# Mutating a minibinder against MobB

The target is a bacterial molybdopterin-guanine dinucleotide biosynthesis protein B (MobB) domain-containing protein.

Target sequence: MPAILSIIGKSGSGKTTLIEKLIPELKRRGHRIGTIKHTVHDIDLDTRGKDSWRHKAAGAESVMLAAPHGVSLVKSLREYELDDLVGYFDDLDLIITEGFKRGNRPKIEIFRTSVHREPLFSGGPDLIAMVTDSQAERDIPVFGLDDTAGLADLIEQNLISESGWNRQRQRKNTMG

Starting binder sequence: GRRRVTIIIYLRSGDGSEARILVYEVDIDDDEEDLRLVDEFIEAVIERLLENMDSLSPSELSALIDAEFERLQRRLRERR

Structure prediction before any mutation:
Amino acid sequence: MPAILSIIGKSGSGKTTLIEKLIPELKRRGHRIGTIKHTVHDIDLDTRGKDSWRHKAAGAESVMLAAPHGVSLVKSLREYELDDLVGYFDDLDLIITEGFKRGNRPKIEIFRTSVHREPLFSGGPDLIAMVTDSQAERDIPVFGLDDTAGLADLIEQNLISESGWNRQRQRKNTMG
Amino acid sequence: GRRRVTIIIYLRSGDGSEARILVYEVDIDDDEEDLRLVDEFIEAVIERLLENMDSLSPSELSALIDAEFERLQRRLRERR
Repeated sequence: MPAILSIIGKSGSGKTTLIEKLIPELKRRGHRIGTIKHTVHDIDLDTRGKDSWRHKAAGAESVMLAAPHGVSLVKSLREYELDDLVGYFDDLDLIITEGFKRGNRPKIEIFRTSVHREPLFSGGPDLIAMVTDSQAERDIPVFGLDDTAGLADLIEQNLISESGWNRQRQRKNTMG
Repeated sequence: GRRRVTIIIYLRSGDGSEARILVYEVDIDDDEEDLRLVDEFIEAVIERLLENMDSLSPSELSALIDAEFERLQRRLRERR
């Protein structure tokens, strides 16, 4: 099973931009990367948490798409959890989720003082780093908004280094 | 009553090194017009994929699909 990492942060903090910077860097290092992005249309404000996932309507439809270079799948689930989605990525080294702030998975928060006064989380056992323009001291590693290489080092060393590195070595030896 | 439709789209790069799952959730009324609009979104996504999957990255395809979903959201809102 791939390692799972959540990028969290308040709206407009740059989660998508950070993930788009990380993917090329991690791929350059030889890792196979998956992402999960959840977009919700909600006229009433989001009540947060697993309850929104559990209130899915019964009788939802499922659609599967197939393509020459990969499988495109459109599916409606009665109830799903992040673990149901992770099964589609069994051949990858790392899954990066955009959001999914609940649960006990490792999390990196991006926080921009130009957009928000306070971060989403100030601490906790699952928050492993912060990406920010803030100068405030923190008990976890802090990276600047543009320090993609430093953040990738942390991710590689703490979450994926042995799995991805071993696969890369095995492929080269096999082709050898 | 109202129901939530979940649409899950799996995209894979041609070299297999990158994949994306896009999860779209939308609340609709349980009527044929809202369901037809969802079907039209799905057909539009299929067209975008068929036209572009050989030439665009998962990131670029995701942006096209996001635009189609924004259109669905607008059409559903306008019916209320």

Nothing here is measured in a lab: a model predicts each structure and judges each effect from the interface.

## Y10A+E18V+I21T

Problem: The starting binder is the first template, the design to beat. How does it fare with Y10A+E18V+I21T in its two strands?

Solution: The variant ranks worse and cannot be placed reliably. In the template, binder Y10 and I21 both lie against target Y88 and F89, while binder E18 forms a salt bridge with target K27. Smaller side chains probably sacrifice packing and charge pairing, but the three effects cannot be separated.

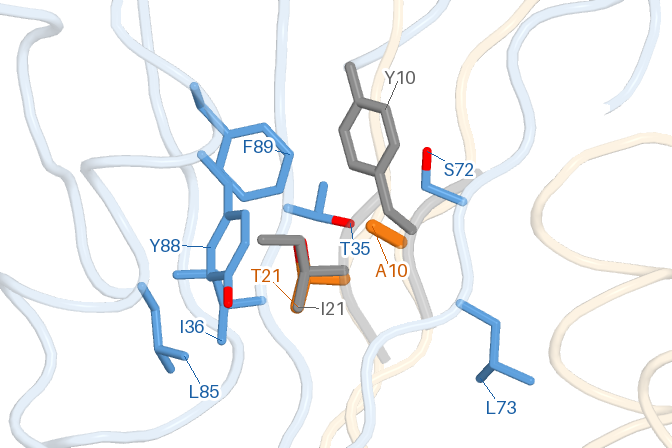
I21T and Y10A near target L85, Y88 and F89, with old side chains gray, new ones orange and target residues blue. The close-ups each come from a single predicted structure, whose polar contacts are dashed; a bond that most other predictions lack is treated as absent in the text.

## S17V+R20K

Problem: What follows from S17V+R20K, in a loop and the second strand?

Solution: Predicted affinity is lower, and the pose is uncertain. Binder S17 hydrogen-bonds to target K27, and binder R20 pairs with target E20. Valine lacks the hydroxyl, while lysine keeps the charge but changes its geometry; either could matter.

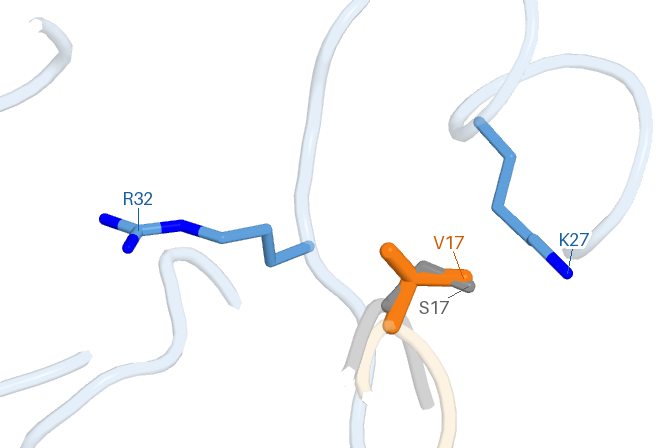
S17V beside target K27 and R32.

## R12A+D15Y+E25Q

Problem: R12A+D15Y+E25Q alters both strands and the loop between them. Where does it rank?

Solution: It scores below the template, without a dependable pose. Alanine cannot keep binder R12's salt bridge to target D91, and glutamine neutralizes binder E25, which hydrogen-bonds to target H38 and Y80. Binder D15 has no stable partner. Lost polar interactions are a plausible cause.

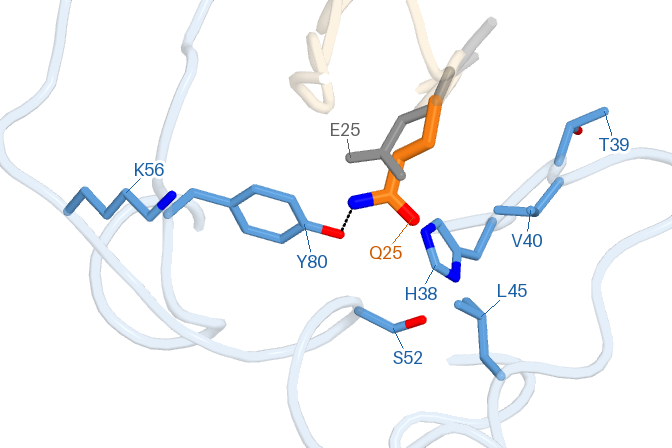
E25Q with target H38, T39 and Y80.

## S17Y+E25Y+S59K

Problem: What does S17Y+E25Y+S59K do across the loop, second strand and second helix?

Solution: The ranking hardly moves. The original side chains hydrogen-bond to target K27, H38, Y80 and E20. The new pose is too uncertain to explain why replacing them is tolerated.

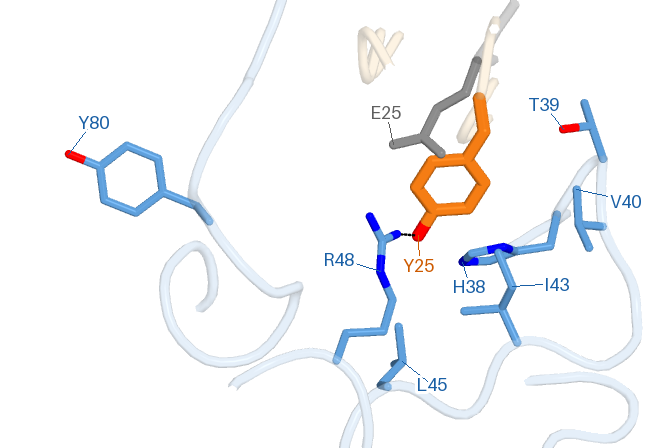
E25Y among target H38, R48 and Y80.

## I46S

Problem: How does the first helix take I46S?

Solution: The mutation is predicted to be harmless, and the template stays as it is. Binder I46 rests on target L65, which serine only grazes, suggesting that this hydrophobic contact is dispensable.

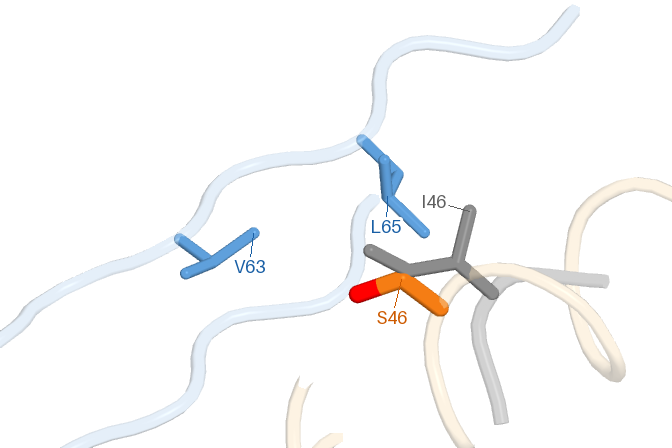
I46S near target V63 and L65.

## S17T+I46S+D54S

Problem: What happens when two loop mutations join in, giving S17T+I46S+D54S?

Solution: This variant ranks better and becomes the template. Binder T17 keeps the hydrogen bonds to target K27 and I33 and adds packing against target R32, plausibly through its extra methyl group. Binder S46 has no lasting contact, and S54 loses aspartate's hydrogen bond to target H69. Neither loop mutation is tested alone, so credit stays with the set.

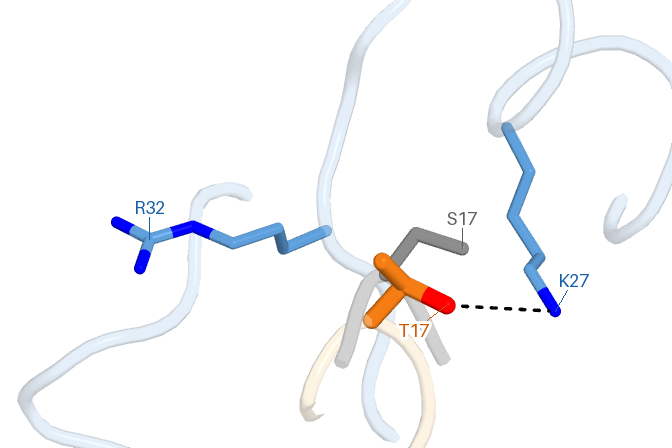
S17T beside target K27 and R32.

## E18Y

Problem: E18Y puts an aromatic ring on the second strand. What is the effect?

Solution: Predicted affinity is lower, with no trustworthy pose. Binder E18 lies against target I23 and K27 and pairs with the lysine's charge, which tyrosine presumably cannot make up for.

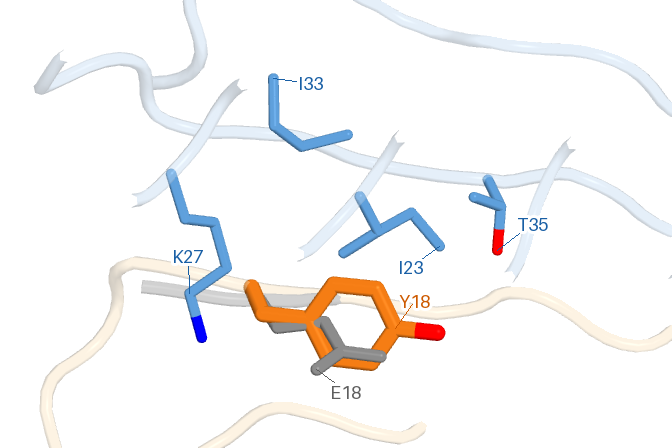
E18Y with target I23 and K27.

## E25N

Problem: How does E25N, farther along that strand, compare?

Solution: It ranks worse, and its placement is unclear. Binder E25 hydrogen-bonds to target H38 and contacts target V40. Asparagine may be too short for this site; charge alone seems an incomplete explanation, since the variant containing E25Y holds level.

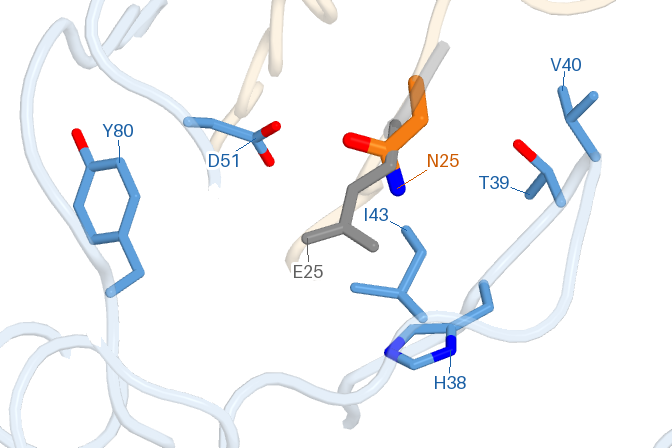
E25N near target H38, T39 and V40.

## L50F+M53R

Problem: What comes of L50F+M53R, in the first helix and the following loop?

Solution: The pair scores about level with the template and is not kept. Binder position 50 has no consistent contact before or after. Binder R53 trades methionine's packing against target A67 for target P68 and a backbone hydrogen bond to target H69, apparently an even exchange.

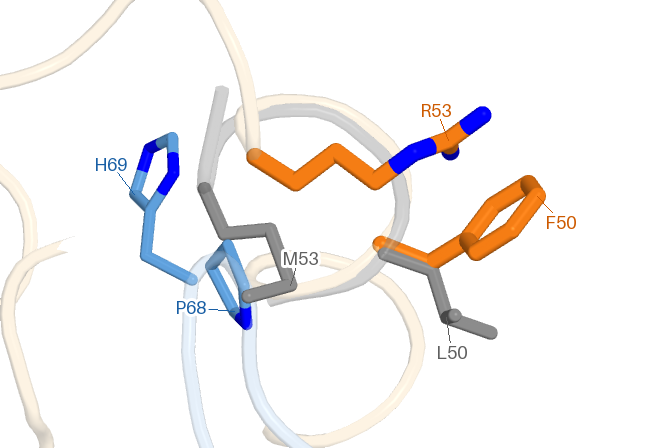
M53R and L50F with target P68 and H69, the old binder overlaid on the new pose.

## R20D+I28L

Problem: Where does R20D+I28L, both in the second strand, leave the design?

Solution: Predicted affinity is far lower, and no reliable pose emerges. Aspartate replaces binder R20's salt-bridging positive charge with a negative one near target E20. Repulsion is the likely cause, since binder I28 has no regular contact, though neither mutation is isolated.

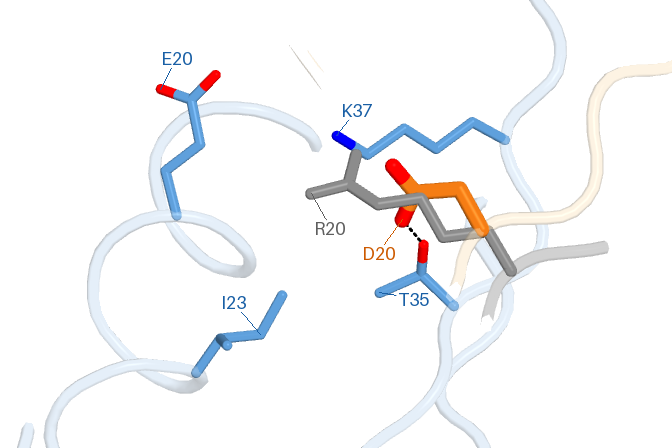
R20D near target E20, T35 and K37.

## L22V

Problem: Does L22V in the second strand change the ranking?

Solution: It is predicted to be harmful and leaves the pose in doubt. Binder L22 only brushes target K37, so the contacts do not explain the drop.

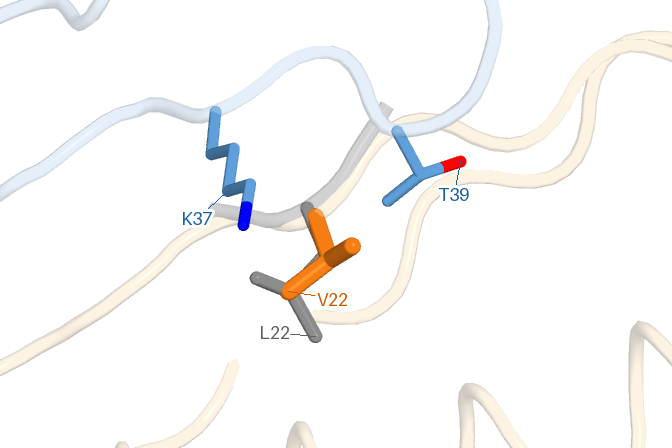
L22V beside target K37 and T39.

## V26L

Problem: What about V26L, the opposite swap on the same strand?

Solution: It scores above the template and is carried forward. Leucine packs against target H41, which valine scarcely reaches, so extra length probably helps. Elsewhere, binder D27 gains contact with target I43, binder R4 nears the like-charged target R48, and binder T17 loses its hydrogen bond to target K27.

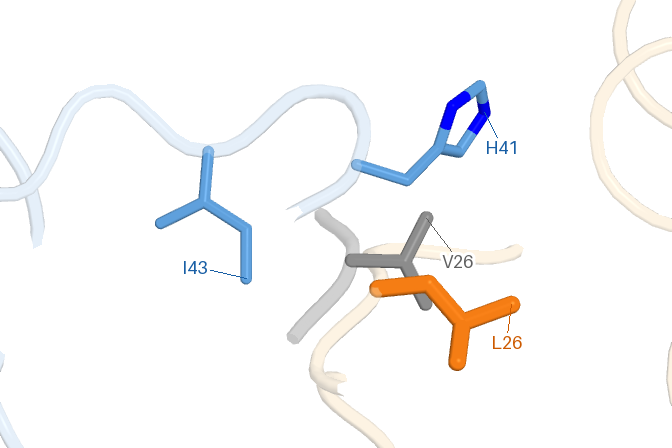
V26L with target H41 and I43.

## L11F

Problem: How does L11F in the first strand fare?

Solution: Predicted affinity is higher, making this the template. Leucine skims target V71, while phenylalanine skims both V71 and S72. Binder M53 gains packing with target H69, and binder D27 loses it with target I43. These small shifts do not clearly explain the gain.

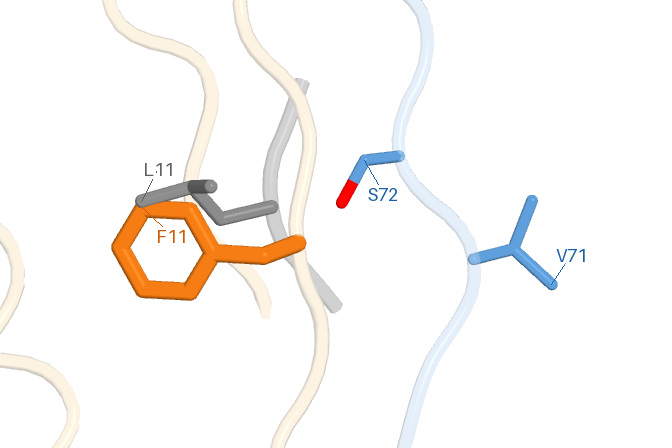
L11F near target V71 and S72.

## E18D

Problem: E18D keeps the charge but shortens the side chain. What results?

Solution: The variant ranks far worse and has no convincing pose. Binder E18 both packs against target I23 and salt-bridges to target K27, so glutamate's reach appears to matter as well as its charge.

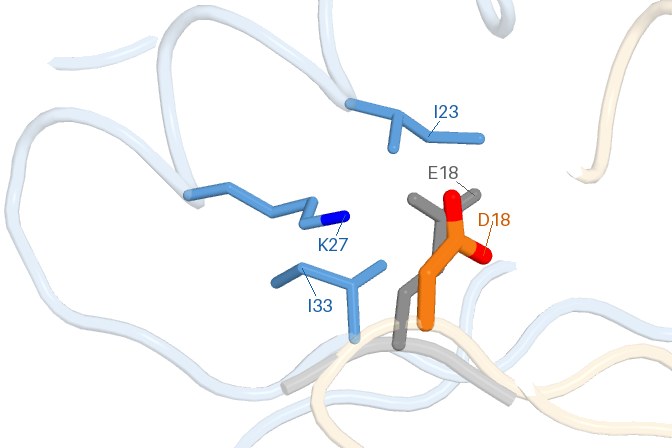
E18D with target I23, K27 and I33.

## T6V+Y24F

Problem: T6V+Y24F removes a hydroxyl from each strand. How does it rank?

Solution: The pair is predicted to be helpful and joins the template. Binder V6 still contacts target Y80, and binder F24 still contacts target T39. Position 6 switches its backbone hydrogen bond from target S76 to L77, while binder I8 loses one to target V74. Less polar side chains may suit these packing sites, but neither earns separate credit.

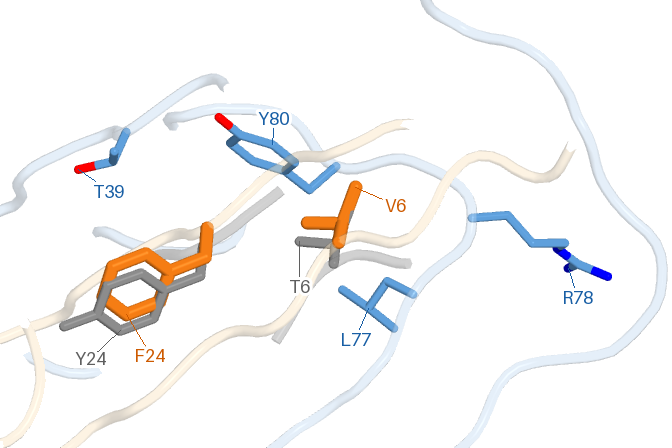
T6V and Y24F with target T39, L77 and Y80.

## E18D+D39T

Problem: What happens when E18D is combined with a first-helix mutation, as E18D+D39T?

Solution: The variant scores below the template. Binder T39 removes a negative charge near target E61, but binder D18 only packs against target K27, losing the salt bridge and the contact with target I23. Given the result of E18D alone, these losses probably outweigh any relief from repulsion.

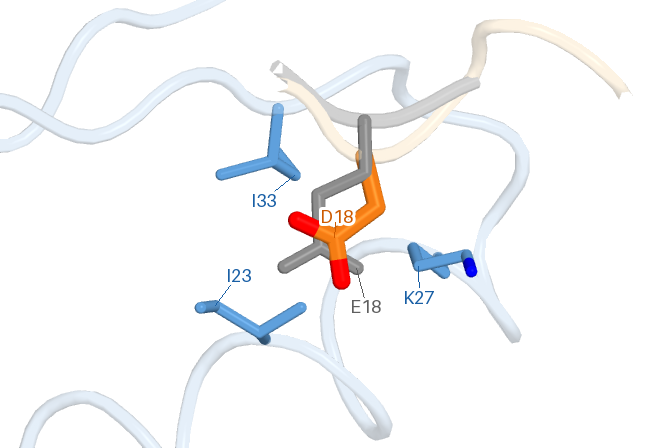
E18D beside target I23, K27 and I33.

## E40D

Problem: What does E40D, shortening an acid in the first helix, do?

Solution: It ranks better and is kept. Neither side chain steadily touches the target, so any effect is presumably indirect. Binder R2 and R3 gain salt bridges to target D42 and E61, respectively, and binder V6 gains a backbone hydrogen bond to target E61. Binder Q73 loses a hydrogen bond to target H41.

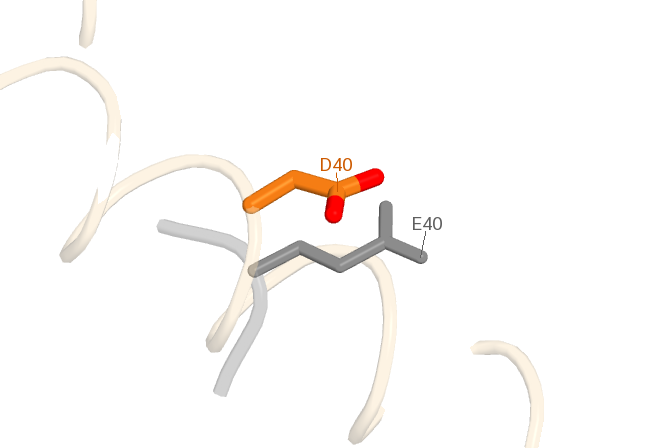
E40D, with no target residue close enough to draw.

## Y10D

Problem: How does the first strand respond to Y10D?

Solution: Predicted affinity is far lower. Binder Y10 nestles among target M64, A66, P68, Y88 and F89, with backbone hydrogen bonds to target L65 and A67. Aspartate retains only the F89 contact, and the pose shifts, costing binder V6 its backbone pairing. A small, charged residue seems poorly suited to this hydrophobic patch.

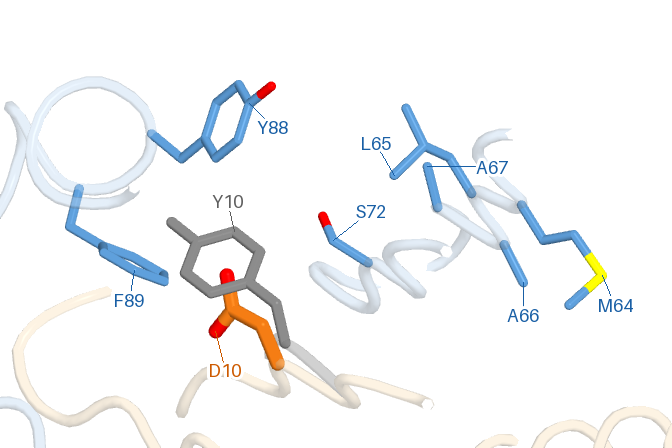
Y10D among target M64, A66, Y88 and F89.

## What this target wants

The best design carries T6V+L11F+S17T+Y24F+V26L+E40D+I46S+D54S. It ranks far better than the start, with a confidently predicted interface.

Final binder sequence: GRRRVVIIIYFRSGDGTEARILVFELDIDDDEEDLRLVDDFIEAVSERLLENMSSLSPSELSALIDAEFERLQRRLRERR

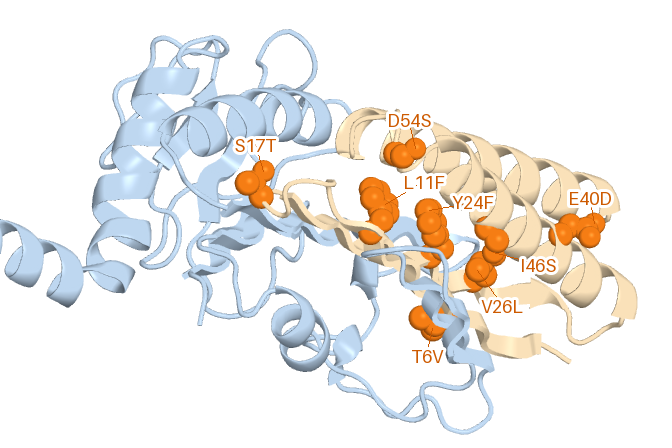
The final complex, with the target pale blue, the binder pale orange and side chains that differ from the start as orange spheres.

The predictions favor two binder strands that pair with the target backbone, one along target E61 to A67 and the other along I33 to H41. Aromatic Y10 and hydrophobic I21 on the binder cover target Y88 and F89, with the evidence strongest for Y10. Long, charged side chains complement this packing: binder E18 for target K27, and binder R20 for target E20.

Elsewhere on the binder, the predictions favor glutamate over asparagine at 25, leucine at 22 and 26, phenylalanine at 11 and, for unclear reasons, aspartate at 40. V6, T17 and F24 are supported only in combinations, while position 46 tolerates serine. They argue against a small or acidic residue at 10, a shorter or uncharged one at 18 and, probably, a reversed charge at 20.